# Designing a minibinder for an L7Ae-family ribosomal protein

The target is a ribosomal protein of the L7Ae/L30e/S12e/Gadd45 family from the Terrabacteria group, or possibly one domain of it.

Target sequence: MLKPLGIANSARKLVSGTDFVVDAIRSNKAKLVFLANDASDNTKKKVRDKASFYGVEIIEDFDTNSLSKEIGKKNIKAIAIIDQGFANMFKK

The starting binder is a helical miniprotein of 88 residues: SNLSEEEREYIEMLIKLAKMYIEKARNKEGSLGELIEEAKIGASSVKPEFVRSMVEEMKKIADNAKSYDDLIKGFENFVKKMEELLSQ

The predicted pose of the binder on its target:
Amino acid sequence: MLKPLGIANSARKLVSGTDFVVDAIRSNKAKLVFLANDASDNTKKKVRDKASFYGVEIIEDFDTNSLSKEIGKKNIKAIAIIDQGFANMFKK
Amino acid sequence: SNLSEEEREYIEMLIKLAKMYIEKARNKEGSLGELIEEAKIGASSVKPEFVRSMVEEMKKIADNAKSYDDLIKGFENFVKKMEELLSQ
Repeated sequence: MLKPLGIANSARKLVSGTDFVVDAIRSNKAKLVFLANDASDNTKKKVRDKASFYGVEIIEDFDTNSLSKEIGKKNIKAIAIIDQGFANMFKK
Repeated sequence: SNLSEEEREYIEMLIKLAKMYIEKARNKEGSLGELIEEAKIGASSVKPEFVRSMVEEMKKIADNAKSYDDLIKGFENFVKKMEELLSQ
């Protein structure tokens, strides 16, 4: 369920785009990462390697269109939630 | 209850949102004014018409709060109401 992404976006509690997501991981701001399952192998490797190194959870269950639509953008391959409260809304 | 699956999902999302603001208020995560504004923005982001009255209630709780305790108690009561609705 992706509906909390729109809320987090409105509250400025996420960053979107591969380079911004990688920066958020490296700076310990990323609490949860969404990686589009249809992203290129290079994009997946870049995000996966950084998330693995810094111990950040990745969700890969959604495609580019689904992620992008929820935040009102196009071609978004990666999103990082930067607030633990919002990250917890995606956990069961 | 006569709630559809979609209605249940949105109400459950509002509960999670309220619980998040309760926790932030308990921890004093940000100033009172910042938390009030965040709660109003978060609630306002939930668009379906069938939850509009619930969204407006959340905004009113935040807008009327004079303390972190006002937020905690207001959102705890809101959560209780929503959980009762889901249990019908």

The site spans two helical stretches of the target, one carrying K3, P4, I7, S10 and A11, the other G85, F86 and M89. K13, D83 and K91 lie in loops alongside. The binder faces this surface with its first and second helices.

All structures and binding effects here come from computation, not measurement. Each variant is built on the running best and compared with it.

## Variant 1

Is M20→K + Y21→M expected to increase the binder's affinity for the target? No, a large decrease is expected.

In the starting design, M20 of the first helix rests on target G85 and F86, while Y21 only grazes F86. The variant cannot be placed reliably on the target. A charge against this nonpolar surface is a plausible cause, but the mutations are not tested separately.

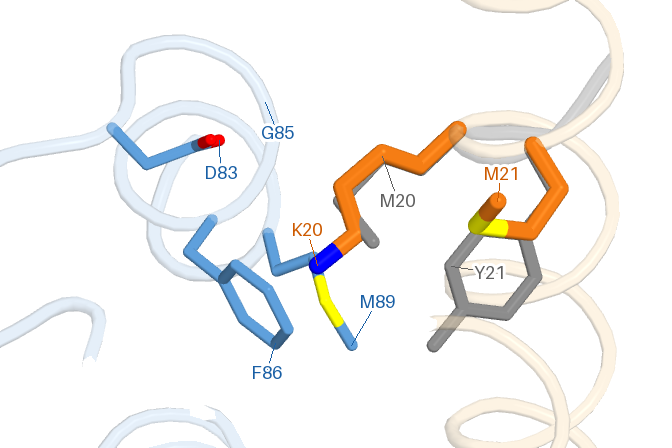
M20→K + Y21→M, laid onto the earlier pose near target D83, G85, F86 and M89, with old side chains gray, new ones orange and target residues blue. Here and below, any dashes link polar atoms that lie close in one sampled model; the text goes by what most predictions agree on, which may be fewer bonds.

## Variant 2

Does M20→Q + Y21→H raise predicted binding? It doesn't; it lowers it sharply.

Again, no dependable pose emerges. Glutamine is uncharged and close to methionine in size, so polarity facing target G85 and F86 may be trouble enough. Both variants also remove binder Y21, however, which could matter too.

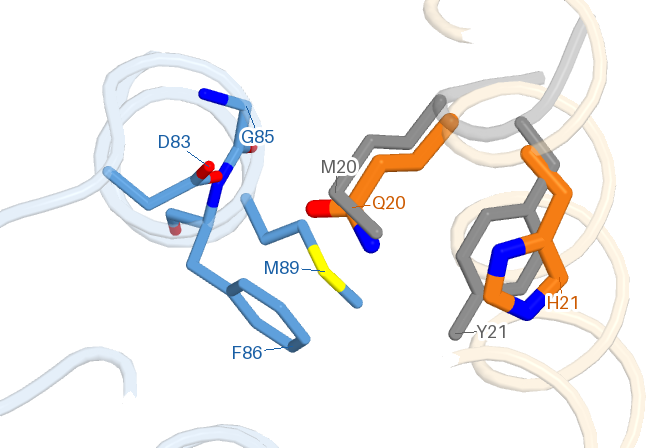
M20→Q + Y21→H near target D83, G85, F86 and M89.

## Variant 3

S4→T: keep or toss, binding-wise? Either, since predicted binding is about the same.

Position 4 lies in a binder loop, where neither residue holds a steady contact with the target. Binder L17 loses its packing on target F86, at no evident cost. The starting design remains the running best.

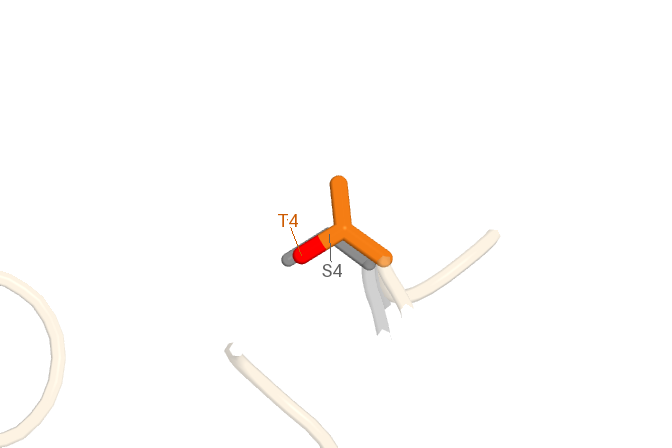
S4→T, with no target residue close enough to draw.

## Variant 4

Is Y10→F expected to increase affinity? No, a decrease is expected.

Both rings lie against target K3 from the binder's first helix. Only the hydroxyl is removed, and the contacts do not explain the loss.

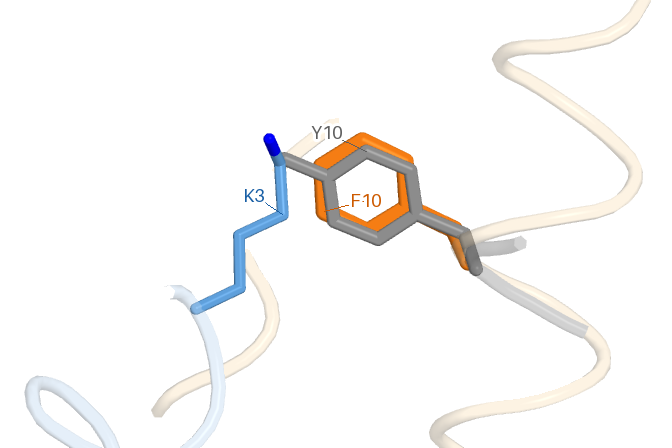
Y10→F beside target K3.

## Variant 5

Does K24→E + G42→S strengthen predicted binding? No, it weakens it greatly.

Binder K24, in the first helix, forms a salt bridge with target D83, and G42 in the second helix just brushes target I7. The variant has no trustworthy pose. Glutamate would turn the attraction to D83 into repulsion, a likely explanation, though this pair cannot isolate it.

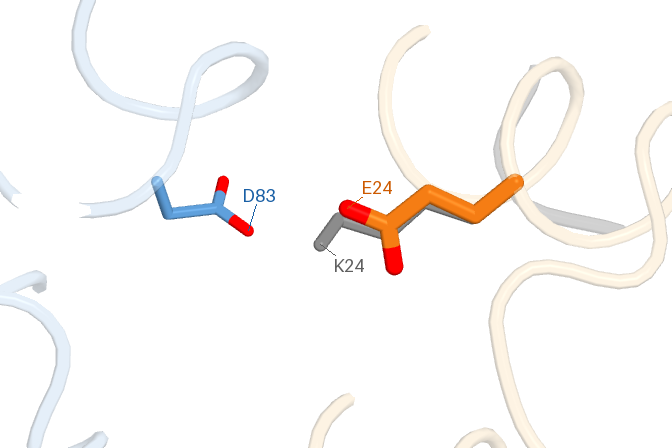
K24→E beside target D83.

## Variant 6

V55→T: keep or toss? Keep, as predicted binding improves.

Position 55 is in the binder's third helix and has no steady target contact before or after. Threonine preserves valine's branched shape while adding a hydroxyl. Any benefit is presumably indirect, perhaps through how the helices sit together. V55→T is carried forward in the new running best.

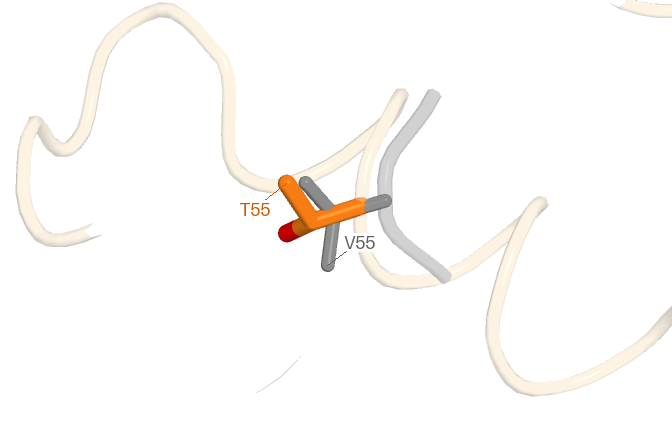
V55→T, with no target residue within drawing range.

## Variant 7

Is K24→H expected to increase affinity? No, a steep drop is expected.

Histidine still reaches target D83, but with a hydrogen bond in place of the salt bridge. The running best also pairs binder E38 with target K13, and that bridge disappears. Histidine is shorter than lysine and mostly neutral, which suggests that this position needs a full positive charge with enough reach.

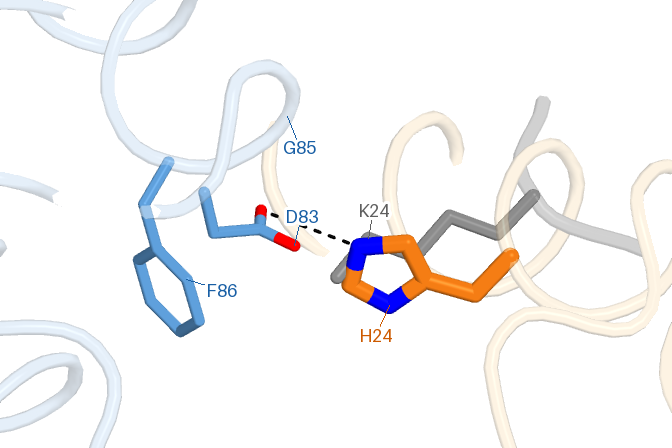
K24→H near target D83, G85 and F86.

## Variant 8

Does L17→W + E38→D raise predicted binding? It doesn't; it lowers it substantially.

Binder L17 sits against target I7, F86 and M89, and tryptophan touches the same residues. In the second helix, D38 retains the salt bridge to target K13 and no longer lies close to the like-charged D83. These contacts do not account for the drop. Tryptophan may be too bulky, or the shorter aspartate may fit less well.

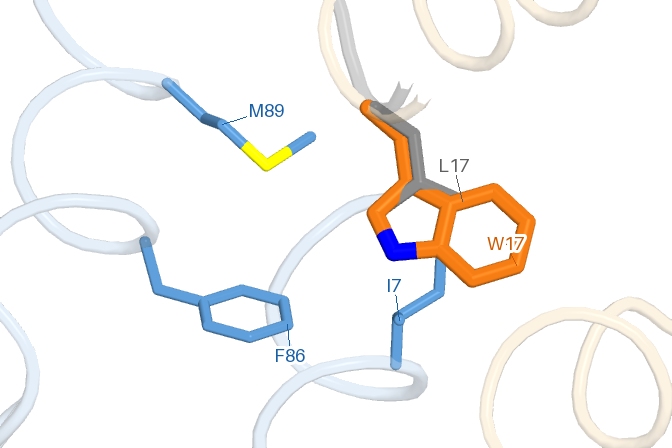
L17→W against target I7, F86 and M89.

## Variant 9

E9→R + Y10→L: keep or toss? Either; predicted binding is essentially unaffected.

In the running best, binder E9 forms a salt bridge with target K3. Arginine gives this up and leans on target M1, while L10 lies against K3 as tyrosine did. This end of the first helix appears tolerant, although the mutations could offset each other. Neither is carried forward.

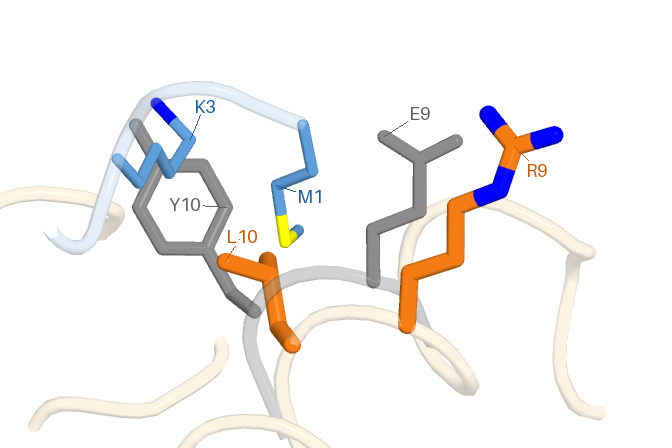
E9→R + Y10→L near target M1 and K3.

## Variant 10

Is E38→R expected to increase affinity? No, a large decrease is expected.

Binder E38 pairs with target K13 while lying close to target D83. Arginine might seem to suit D83, yet the variant cannot be docked with confidence. The likely reading is that K13 matters more here, and a bulky positive residue repels it.

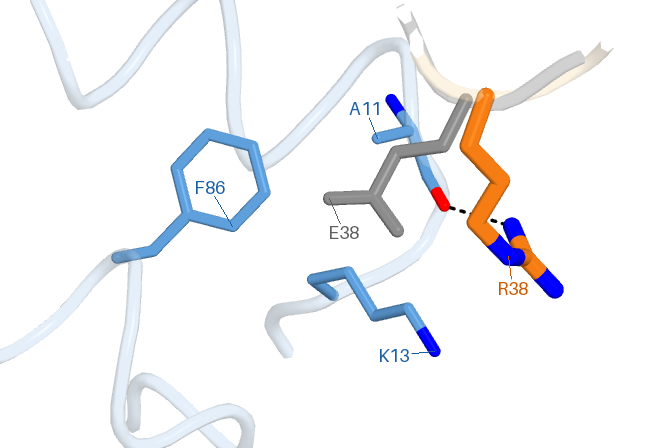
E38→R near target A11, K13 and F86.

## Variant 11

Does L17→P + M20→F improve predicted binding? No, it makes it far worse.

The binder shifts on the target. P17 leaves target I7 and touches G85, F86 and M89, while F20 lies on Q84 and G85, losing methionine's contact with F86. The salt bridges from binder K24 and E38 vanish, as does the packing of binder I41 on target S10.

New contacts, from binder Y10 to target I7, M13 to M89, and K16 to the K91 backbone, do not compensate. Proline disrupts helical hydrogen bonding and may distort the first helix, but the larger F20 could also contribute.

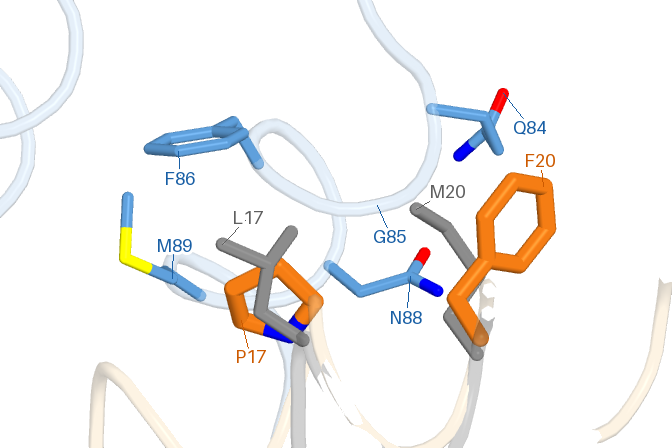
L17→P + M20→F, with the old binder laid onto the new pose, near target Q84, G85, F86, N88 and M89.

## Variant 12

E9→H + E38→Q: keep or toss? Toss, because predicted binding worsens.

Binder H9 has no lasting target contact, so the bridge to K3 is gone. Q38 only skims target K13, D83 and F86, and binder L17 comes off F86. Since variant 9 tolerates losing E9, the lost charge at 38 is the stronger suspect, though it is not isolated.

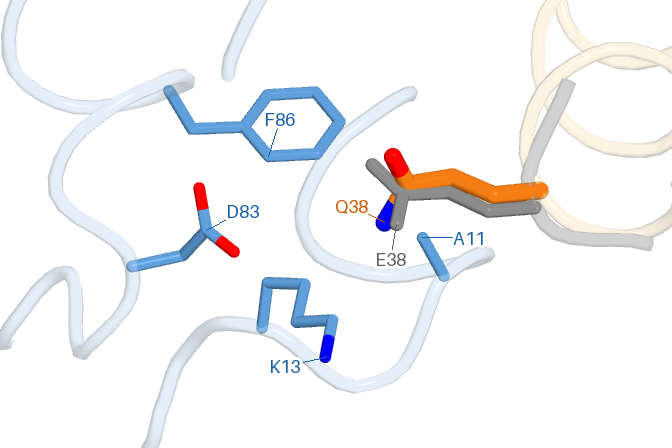
E38→Q near target A11, K13, D83 and F86.

## Variant 13

Is M13→K + K24→N expected to increase affinity? No, it is expected to fall sharply.

Binder M13 covers target K3, P4 and I7, and K24 pairs with target D83. The variant yields no reliable pose. Either mutation could be responsible: lysine brings a charge to a largely nonpolar patch beside another lysine, while asparagine removes the charge facing D83.

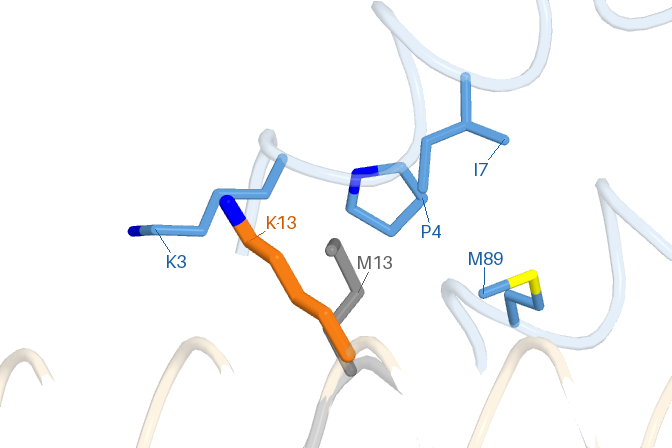
M13→K, laid onto the earlier pose near target K3, P4, I7 and M89.

## Variant 14

Does E9→Y raise predicted binding? It doesn't; binding stays about flat.

Binder Y9 trades the salt bridge with target K3 for packing against M1 and K3. Together with variant 9, this suggests that position 9 need not be acidic. The running best is unchanged.

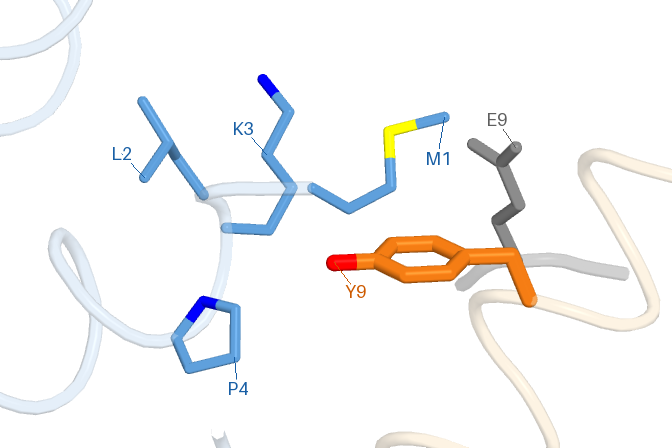
E9→Y near target M1, L2, K3 and P4.

## Variant 15

S45→G: keep or toss? Toss; predicted binding declines.

Serine and glycine both make only glancing contact with target I7 and S10, so the contacts offer little explanation. Glycine's flexibility may loosen the end of the binder's second helix, just before V46, which rests on target I7.

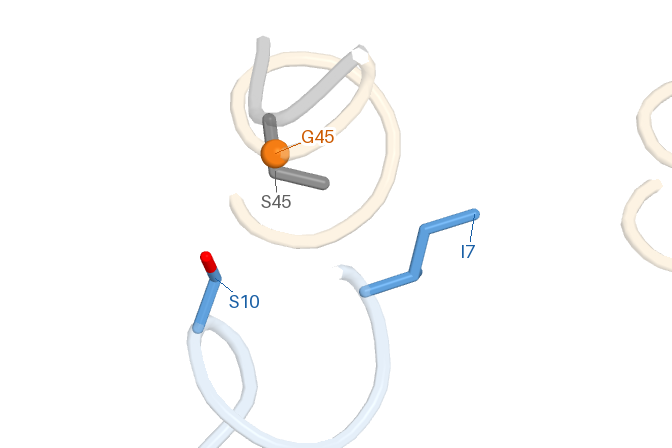
S45→G near target I7 and S10.

## Variant 16

Is A39→I expected to increase affinity? Yes, an increase is expected.

Neither side chain keeps contact with the target. Position 39 is in the binder's second helix, next to E38, and the larger isoleucine may improve internal packing, though the interface contacts cannot show this. A39→I joins V55→T in the running best.

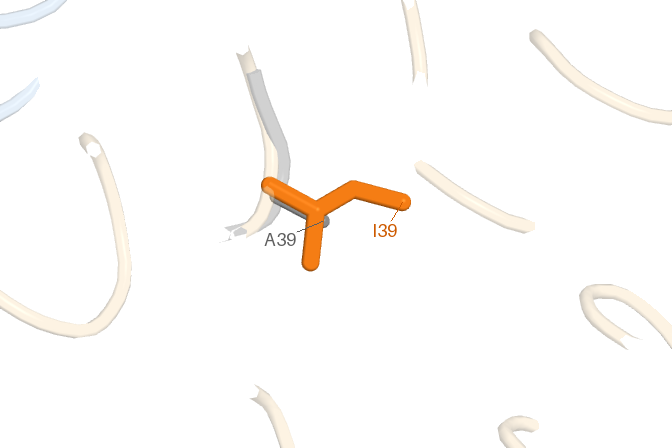
A39→I, with no target residue near enough to draw.

## Variant 17

Does Y10→D + G42→S raise predicted binding? It does.

Where tyrosine lay against target K3, binder D10 forms a salt bridge. Binder E6 also pairs with K3, while E9 lets go. S42 lightly touches target A11 and F86 as well as I7.

Better charge pairing may help, as may serine's snugger fit or greater helix preference, but neither mutation is tested alone. Serine's acceptance here also points toward K24→E as the problem in variant 5. Both new mutations are carried forward.

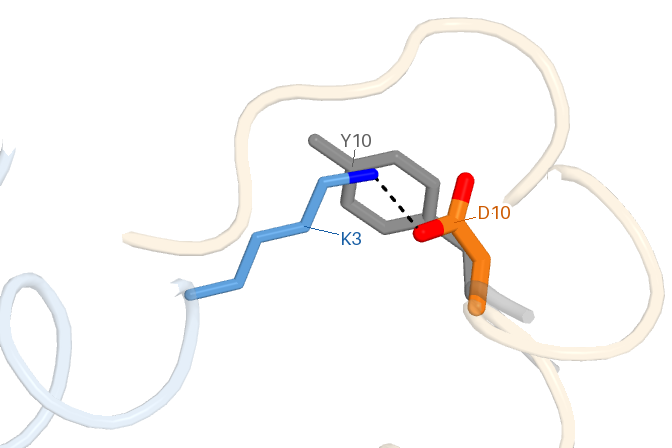
Y10→D beside target K3.

## The final design

The best design overall carries Y10→D + A39→I + G42→S + V55→T. Its predicted binding is far better than that of the start, and its interface is modelled with confidence.

Final sequence: SNLSEEEREDIEMLIKLAKMYIEKARNKEGSLGELIEEIKISASSVKPEFVRSMTEEMKKIADNAKSYDDLIKGFENFVKKMEELLSQ

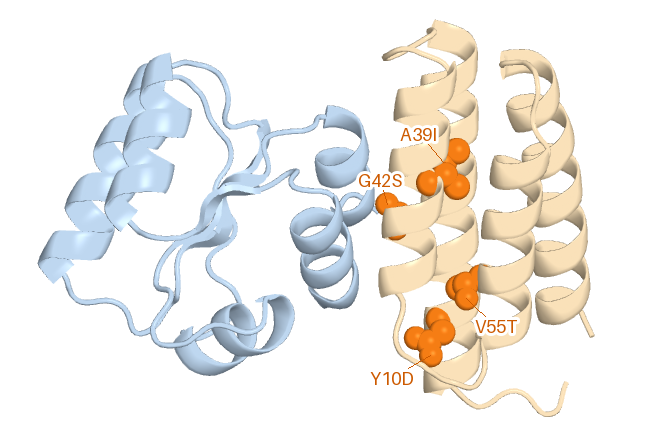
The whole final complex, with the target pale blue, the binder pale orange, and side chains that differ from the start as orange spheres.

## What this target wants from a binder

The predictions favor a nonpolar center. Binder M13 covers target K3, P4 and I7, L17 meets I7, F86 and M89, and M20 lies on G85 and F86. Binder I41 and V46 add packing on target S10 and I7, and K16 hydrogen-bonds to the backbone of target M89 and K91. Leucine and methionine appear well suited to positions 13, 17 and 20. Polar, aromatic or proline replacements there accompany large predicted losses, though always alongside a second mutation.

Around that center, the predictions favor complementary charges: lysine at binder position 24 for target D83, glutamate at 38 for target K13, and acids at 6 and 10 for target K3. Position 9 is forgiving, and a small serine fits at 42. Away from the target, isoleucine at 39 and threonine at 55 each improve predicted binding, so the binder's scaffold deserves attention too.

The models argue against neutralizing or reversing the charges at 24 and 38, and against phenylalanine at 10 or glycine at 45.